The target is a homing endonuclease LAGLIDADG domain-containing protein from the TACK group.

Target sequence: MNRREAYRLICRMVEREYADIVQKTNFNEESARIYLTDGSFLEIWLYKHENLMEKYAFHWERRHINGKIFRHDNAPHAKWRRVKTFPKHFHNENESNVIESQIPDDPILATKHFLNFIRKFLKKRESHNNRRLTLPR

Starting nanobody, numbered sequentially along its chain: QVQLQESGGGLVQAGGSLRLSCAASGITFSRALLAWYRQTPGKQRERIAIIPSEGVINYVDSVKGRFTISRDDAKNTMYLQMNSLIPEDTAVYYCNLLKFGPFGREDFWGRGTQVTVSS

The predicted pose of the binder on its target:
């Protein structure tokens, strides 16, 4: 299965199973993009050799919302060699804050794993924002 | 070779307007996150407006209602319409492009254009 077909399956699954946080999806030859209801998006970039995912990036872009990014990727950069899940690693809130990545290597399961994290993050942010609307600055 | 080139800066009286442009070569805006930043001497560069390829446009409070960011992806050009300018808007204005490509995340910056607002 080529990466375009993988993107199509991901987008269909996401629209079916994550409709509560997903506004829309699209994809092209390069990547899949999942637009979230808070105005952020998840970019999924896959590089496959035959049917195996060799390289990937799952990038949650929030800089236009709150200045933050979140990304799982498996680029074997020597700087991250001490990360327990190397070559997998997770950029948590910015490029330099790197921790273990627990996503599976299967792109559909990885997307679900990251979207579950995103859903939890968005629910927590909604509760916090509701409190701020009822309090003075 | 990727280049971002700002234009449209200059000297303007308070209450006046300017329109900044940022033209890109060597890269397309397709799916890119675009932003305007500004910097005054001795301060860190501040993001003032950000526009994704689709979705929510965001402004800092100090420019809301006065500045409008827009993009024309067919012309590979981003704009900043600046109205009701005040002396505090005096800064170097930088265009920023973020794109996710086959080698990961890439940030590109223009060289900046000076905006000076006289009282």
């Amino acid at each position: 299965m080529n990466r375009r077909e993988a993107y199509r399956l991901i987008c269909r699954m996401v629209e079916r199973e994550y409709a509560d946080i997903v506004q829309k999806t699209n994809f092209n030859e390069e990547s899949a993009r999942i637009y979230l209801t808070d105005g952020s998006f998840l970019e999924i970039w896959l590089y496959k050799h035959e049917n195996l995912m060799e390289k990937y990036a799952f990038h949650w872009e929030r800089r236009h919302i709150n200045g933050k990014i979140f990304r799982h990727d498996n680029a074997p950069h020597a700087k991250w060699r001490r990360v327990k899940t190397f070559p997998k690693h997770f950029h948590n809130e910015n490029e330099s804050n790197v921790i273990e990545s627990q996503i599976p290597d299967d792109p559909i399961l990885a997307t679900k794993h990251f979207l579950n994290f995103i859903r939890k993050f968005l629910k927590k942010r909604e509760s916090h924002n509701n409190r701020r609307l009822t309090l003075p600055r | 070779q990727v280049q971002l080139q700002e234009s449209g800066g200059g000297l303007v009286q308070a209450g006046g307007s300017l329109r900044l442009s940022c033209a890109a070569s060597g890269i397309t805006f397709s799916r890119a996150l675009l932003a305007w930043y500004r910097q005054t001497p001795g301060k860190q560069r501040e993001r003032i407006a950000i526009i994704p390829s689709e979705g929510v446009i965001n402004y800092v409070d100090s420019v809301k209602g006065r500045f409008t960011i827009s993009r024309d992806d067919a012309k590979n050009t981003m704009y900043l319409q600046m109205n009701s300018l005040i002396p505090e808007d005096t800064a170097v204005y930088y265009c920023n492009l973020l794109k996710f490509g086959p080698f990961g995340r890439e940030d590109f910056w223009g060289r900046g254009t000076q905006v000076t607002v006289s009282s």

Every structure here is computed, as is every verdict on whether binding rises, falls or holds; nothing is measured.

## Round 1: G101E

Q: In the computational model, does G101E, in CDR3, tighten or loosen the complex?

A: It tightens it. Glu101 only grazes the target's Trp45, as glycine did, so any benefit is probably indirect. The binder's Phe100 gains packing against the target's Phe41 and Glu61 and cedes Ala57 to its neighbour Phe103. The binder's Arg105 loses packing with the target's Glu95 but escapes the like charge of Arg71. This becomes the working design.

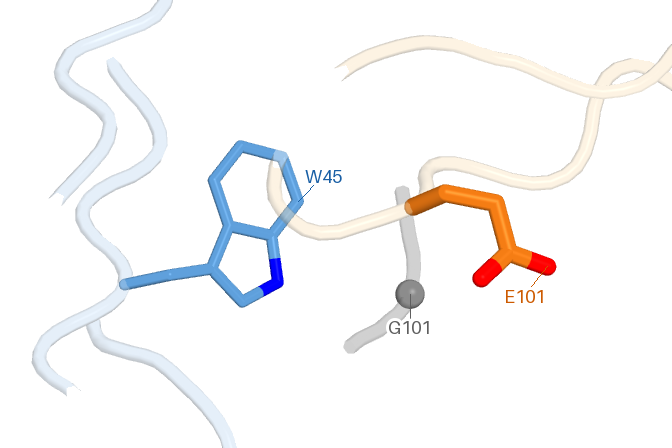
G101E beside the target's Trp45, with the old side chain gray, the new one orange and target residues blue. Here and below, any dashes link polar atoms that lie close in one sampled model; the text follows the consensus of the predictions, so the two can differ.

## Round 2: E54Y

Q: Is the predicted effect of E54Y, in CDR2, on affinity positive, negative or null?

A: Negative. Glu54 lies against the target's Lys24 and Tyr35 and forms a salt bridge with the lysine. Tyrosine keeps the packing and adds Gln23, but that apparently cannot replace the charge pair. Glu54 stays.

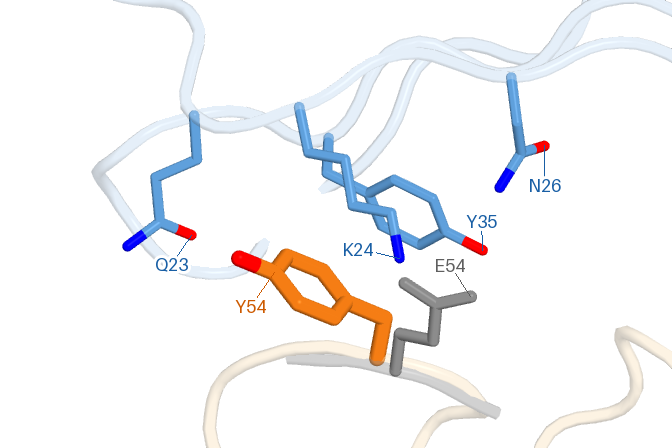
E54Y with the target's Gln23, Lys24, Asn26 and Tyr35.

## Round 3: R31Y+I50V+N58V

Q: Does R31Y+I50V+N58V raise predicted binding?

A: It doesn't; it lowers it sharply, and the model cannot place the nanobody reliably. In the working design, Arg31 of CDR1 hydrogen-bonds to the target's Asn26 and Ser31 and pairs with Glu43, while Ile50 and Asn58 of CDR2 meet the target's His64. The blame cannot be divided among the mutations, and all are dropped.

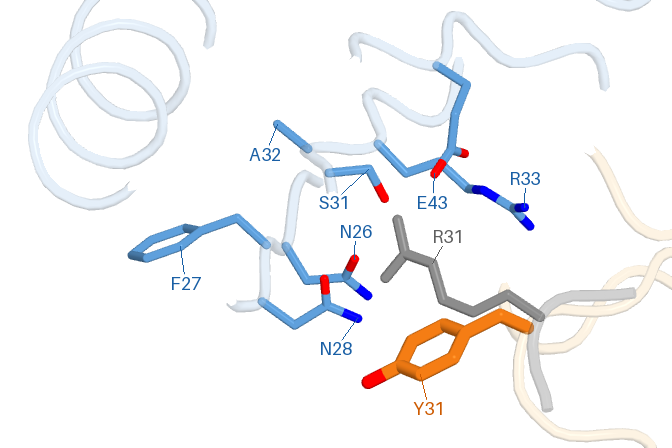
R31Y with the target's Asn26, Ser31, Arg33 and Glu43.

## Round 4: L33Y

Q: Does L33Y, in CDR1, tighten or loosen the modelled complex?

A: It loosens it greatly, leaving no trustworthy binding arrangement. Leu33 rests against the target's Glu61, and a long, rigid aromatic side chain may not fit that space. Leucine stays.

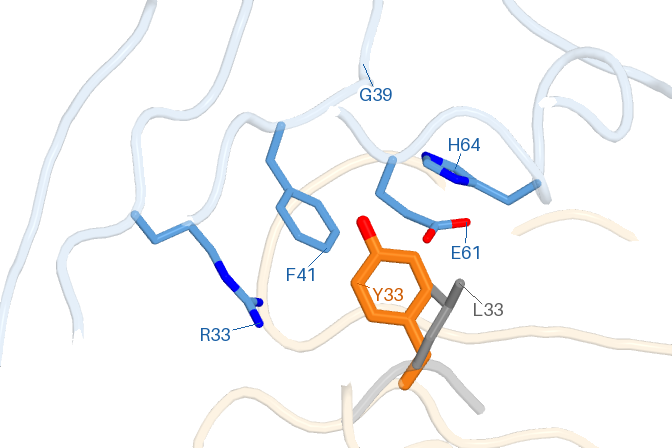
L33Y with the target's Phe41, Glu61 and His64.

## Round 5: N58T

Q: Is the computed effect of N58T on affinity positive, negative or null?

A: Negative. Asn58 leans on the target's His64 and hydrogen-bonds to its backbone, whereas threonine only brushes it, probably because its polar group has less reach. The binder's Arg31 also loses its hydrogen bond to the target's Ser31. Asn58 is kept.

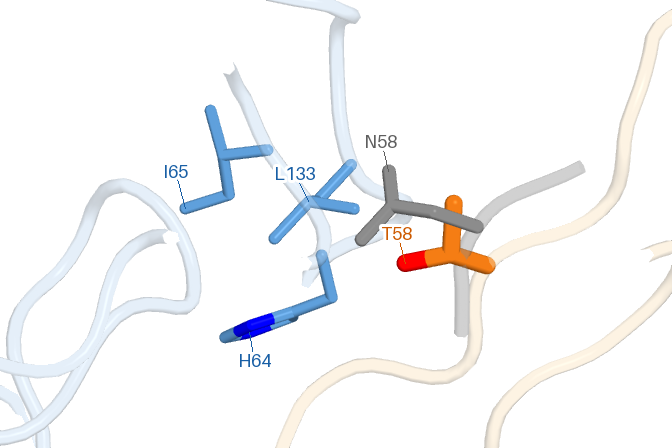
N58T with the target's His64, Ile65 and Leu133.

## Round 6: L98R

Q: Is L98R, in CDR3, expected to raise binding?

A: No; predicted binding falls steeply, and the nanobody's placement becomes uncertain. Leu98 makes only glancing contact with the target's Glu61 and Arg63, which hardly explains so large a loss. Crowding, or repulsion from Arg63, is a possible cause. The mutation is discarded.

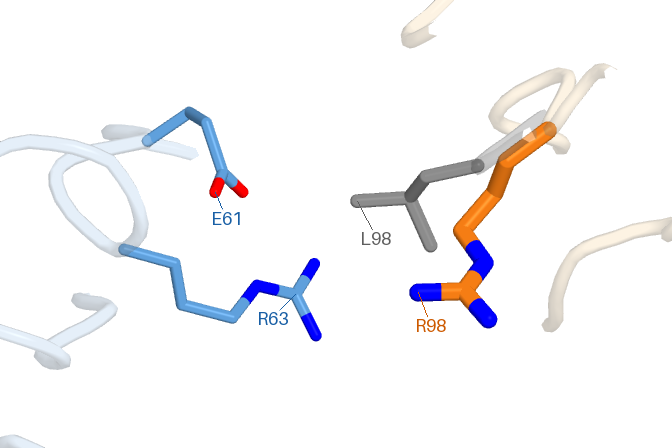
L98R with the target's Glu61 and Arg63.

## Round 7: L33G

Q: In the model, does L33G tighten or loosen the complex?

A: It loosens it greatly, with no dependable docking. Glycine removes the side chain that meets the target's Glu61 and makes the backbone more flexible. Together with the tyrosine result, this suggests that position 33 needs filling, but to a limited size. Leu33 remains.

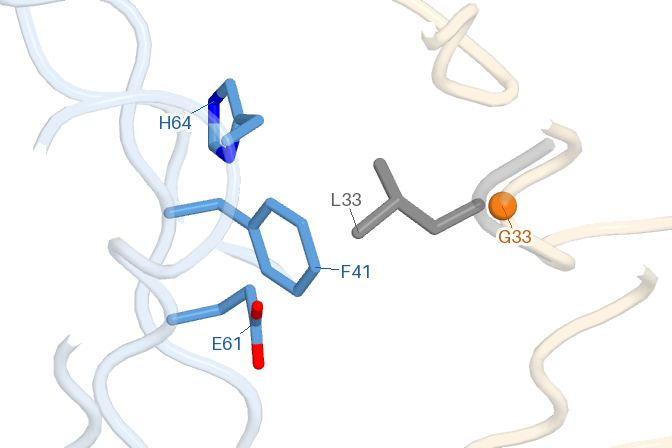
L33G with the target's Phe41, Glu61 and His64.

## Round 8: V56N+F100H+E101M

Q: Is the predicted effect of V56N+F100H+E101M on affinity positive, negative or null?

A: Negative, and the resulting structure is too uncertain to interpret. In the working design, Val56 of CDR2 covers the target's Gly39, Phe100 sits against Phe41, Trp45, His59 and Glu61, and Glu101 skims Trp45. Making positions 56 and 100 more polar could spoil that packing, though no mutation is isolated. None is kept.

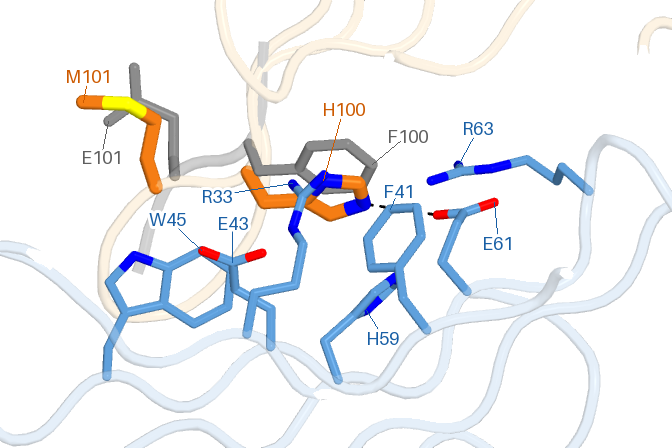
F100H+E101M with the target's Phe41, Trp45, His59 and Glu61.

## Round 9: R31S+E54M+N58R

Q: Does R31S+E54M+N58R raise computed binding?

A: It doesn't; it lowers it severely, and the model finds no convincing complex. The mutations remove the binder side chains that form salt bridges with the target's Glu43 and Lys24 and the hydrogen bond to the His64 backbone. Any of these losses could contribute. The working design stands.

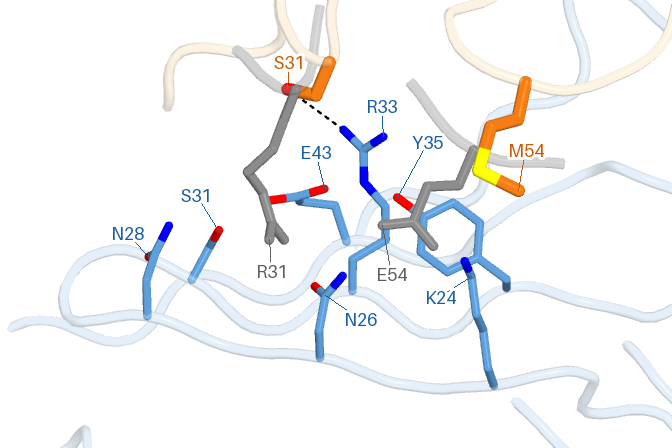
R31S+E54M with the target's Lys24, Asn26, Ser31, Tyr35 and Glu43.

## Round 10: L33I

Q: Does L33I tighten or loosen the predicted complex?

A: It loosens it. Isoleucine keeps contact with the target's Glu61 and adds Phe41, but the binder's Arg31 loses its hydrogen bond to the target's Ser31, and the binder's Val56 leaves Gly39. Branching closer to the backbone may shift how the nanobody sits, so shape seems to matter as well as size. Leucine stays.

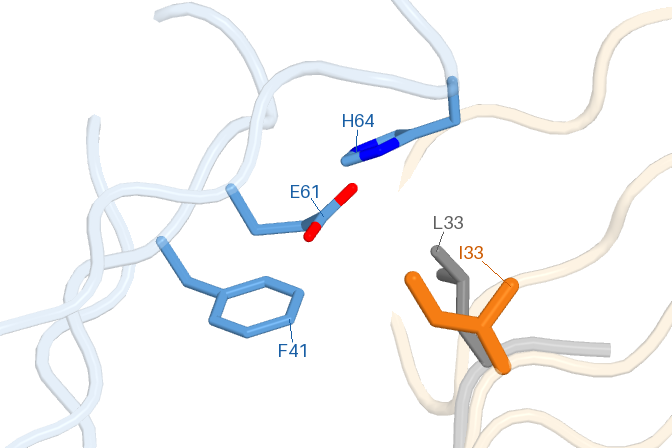
L33I with the target's Phe41, Glu61 and His64.

## Round 11: R31F

Q: Is the modelled effect of R31F on affinity positive, negative or null?

A: Strongly negative, with no reliable placement. This time position 31 changes alone. Phenylalanine cannot supply arginine's hydrogen bonds to the target's Asn26 and Ser31 or its salt bridge to Glu43, which evidently outweigh the cost of a positive charge near the target's Arg33. The binder keeps Arg31.

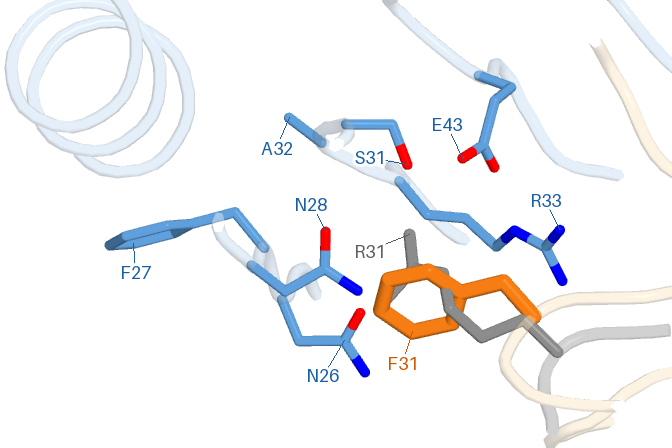
R31F with the target's Asn26, Ser31, Arg33 and Glu43.

## Round 12: R105S

Q: Does R105S, in CDR3, raise predicted binding?

A: It does. Arg105 holds a positive charge close to the target's Arg63. Small, neutral serine touches that residue only lightly, so relief from repulsion is the likely gain. R105S joins G101E in the working design.

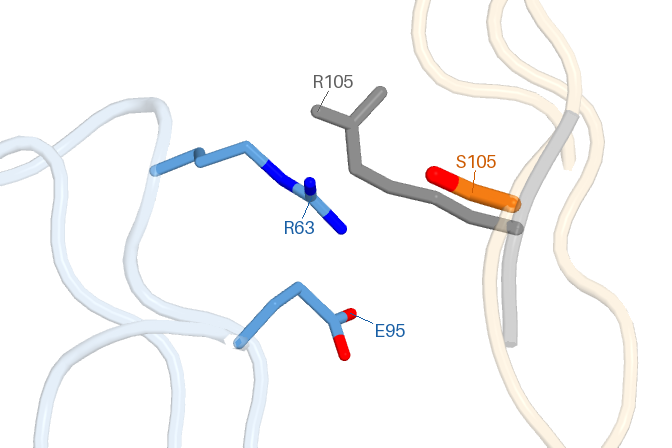
R105S with the target's Arg63 and Glu95.

## Round 13: R31F with Ser105 in place

Q: On this new working design, does R31F tighten or loosen the modelled complex?

A: It loosens it greatly, and now there is a structure to read. Phe31 preserves the packing and backbone hydrogen bond with the target's Arg33 but loses the links to Asn26, Ser31 and Glu43. That points to arginine's charged tip as the valuable part, and the binder's Arg31 stays.

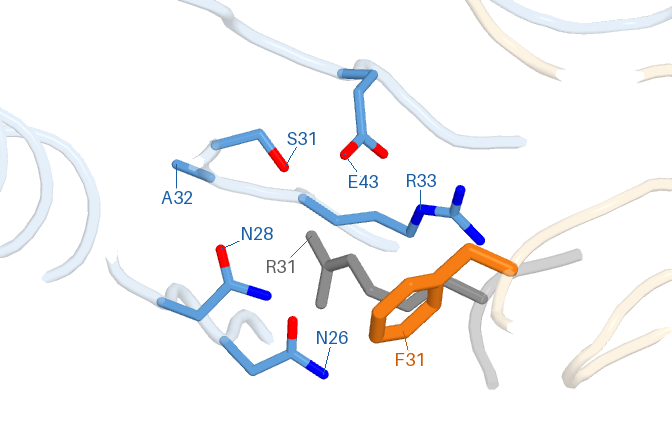
R31F with the target's Asn26, Asn28, Ser31, Arg33 and Glu43.

## Round 14: V56I+F100P+E101G

Q: Is the predicted effect of V56I+F100P+E101G on affinity positive, negative or null?

A: Strongly positive. Ile56 covers the target's Gly39, as valine did. Pro100 gives up the target's Glu61 but still nestles against Phe41, Trp45 and His59. Position 101 returns to glycine and, where glutamate only grazed Trp45, makes a backbone hydrogen bond to the target's Arg71. The binder's Phe103 leaves the target's Lys55, Ala57 and Asp73.

A rigid proline beside a pliable glycine may give CDR3 a better-fitting turn, but no single mutation can take the credit. All three enter the working design, alongside Ser105.

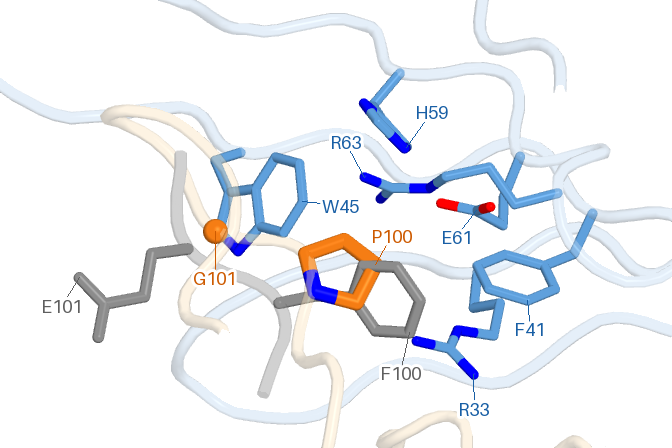
F100P+E101G with the target's Phe41, Trp45, His59 and Glu61.

## Round 15: G104E

Q: Is G104E, in CDR3, expected to raise binding?

A: No; predicted binding is about flat. Like glycine, glutamate only skirts the target's Arg71 and Glu95, forming no salt bridge. The binder's Phe103 gains a backbone hydrogen bond to Arg71 without evident net benefit. Gly104 stays.

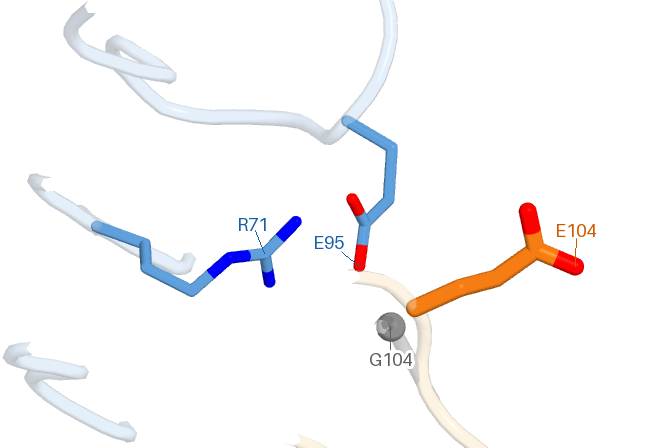
G104E with the target's Arg71 and Glu95.

## Round 16: L33V+S53N+G104A

Q: In the model, does L33V+S53N+G104A tighten or loosen the complex?

A: It loosens it greatly. Leu33 by now contacts the target's Phe41, Glu61 and His64, and the shorter valine retains only Phe41. In CDR2, Ser53 hydrogen-bonds to the target's Arg33 and Tyr35, but asparagine keeps only Tyr35. Ala104 remains peripheral, and the binder's Phe103 again bonds to Arg71. The losses at 33 and 53 are plausible but inseparable causes, and the set is dropped.

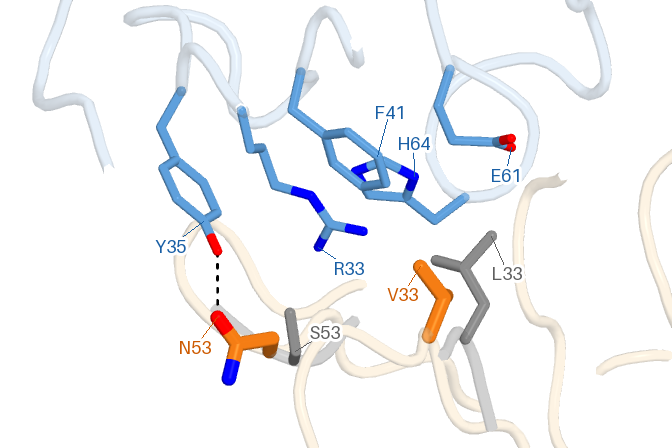
L33V+S53N with the target's Arg33, Tyr35, Phe41, Glu61 and His64.

## Round 17: F103A

Q: Is the computed effect of F103A, in CDR3, on affinity positive, negative or null?

A: Essentially null. Phe103 lies against the target's Tyr47, while alanine merely brushes Arg71. That aromatic contact apparently contributes little. With nothing gained, Phe103 stays.

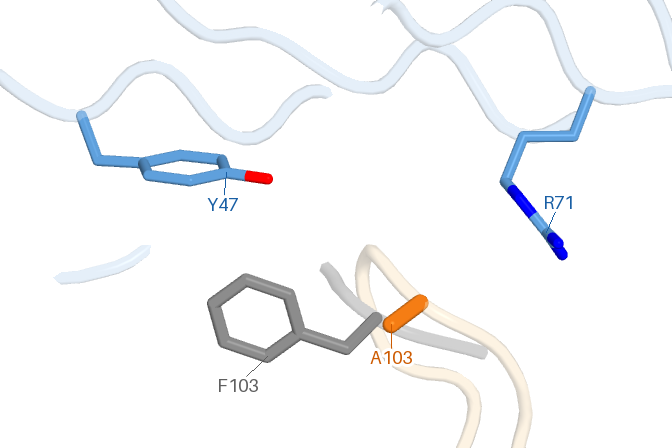
F103A with the target's Tyr47 and Arg71.

## Round 18: L33W+I56L+P100V

Q: Does L33W+I56L+P100V raise predicted binding?

A: It doesn't; it lowers it sharply. The binder's Trp33 keeps the target's Phe41 and His64 but loses Glu61, Leu56 slips off Gly39, and Val100 loses Phe41. Although the binder's Arg31 gains a hydrogen bond to the backbone of the target's Ser31, its Arg47 and Asn58 lose theirs to the backbones of Arg63 and His64, and its Pro52 leaves His64. Bulky tryptophan may push the surfaces apart, but it is not tested alone. None of these is kept.

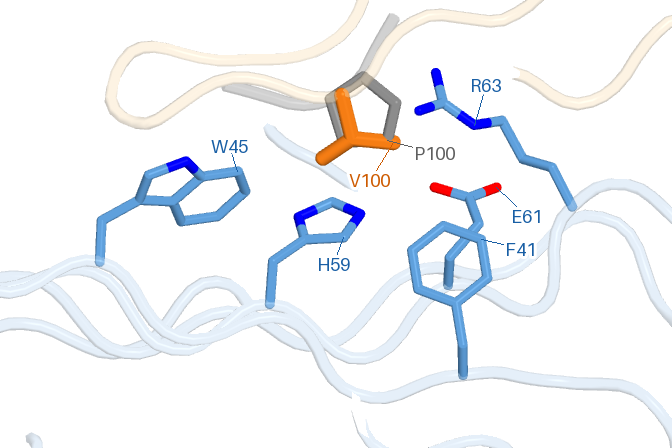
P100V with the target's Phe41, Trp45, His59, Glu61 and Arg63.

## What the target wants

The best design overall comes from round 14. It differs from the start by V56I+F100P+R105S and is predicted to bind far better, with a confidently modelled interface.

Final sequence: QVQLQESGGGLVQAGGSLRLSCAASGITFSRALLAWYRQTPGKQRERIAIIPSEGIINYVDSVKGRFTISRDDAKNTMYLQMNSLIPEDTAVYYCNLLKPGPFGSEDFWGRGTQVTVSS

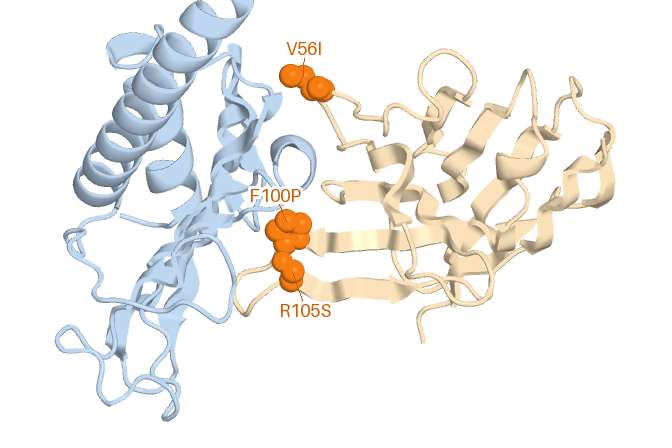
The final complex, with the target pale blue, the binder pale orange and side chains that differ from the start as orange spheres.

The predictions favor precise polar partners: binder Arg31 for the target's Asn26, Ser31 and Glu43, binder Glu54 for Lys24, and binder Asn58 for the His64 backbone. The binder's Ser53 bonds to the target's Arg33 and Tyr35, and its framework Arg47 to the Arg63 backbone, though neither is tested alone.

For packing, they favor leucine at binder position 33, against the target's Phe41, Glu61 and His64, which the binder's Ile50 and Pro52 also touch. They favor Ile56, Pro100 and Gly101 as a set, with the isoleucine over the target's Gly39, the proline on the aromatic patch around Trp45, and the backbones of Gly101 and Pro102 bonding to Arg71. Binder position 105 suits a small, neutral side chain, and its serine ends up hydrogen-bonded to the target's Arg63. Positions 103 and 104 appear tolerant.

The predictions disfavor arginine at binder positions 98 and 105 near the target's Arg63, larger, smaller or differently branched residues at 33, and trading the salt bridges at 31 and 54 for aromatic packing.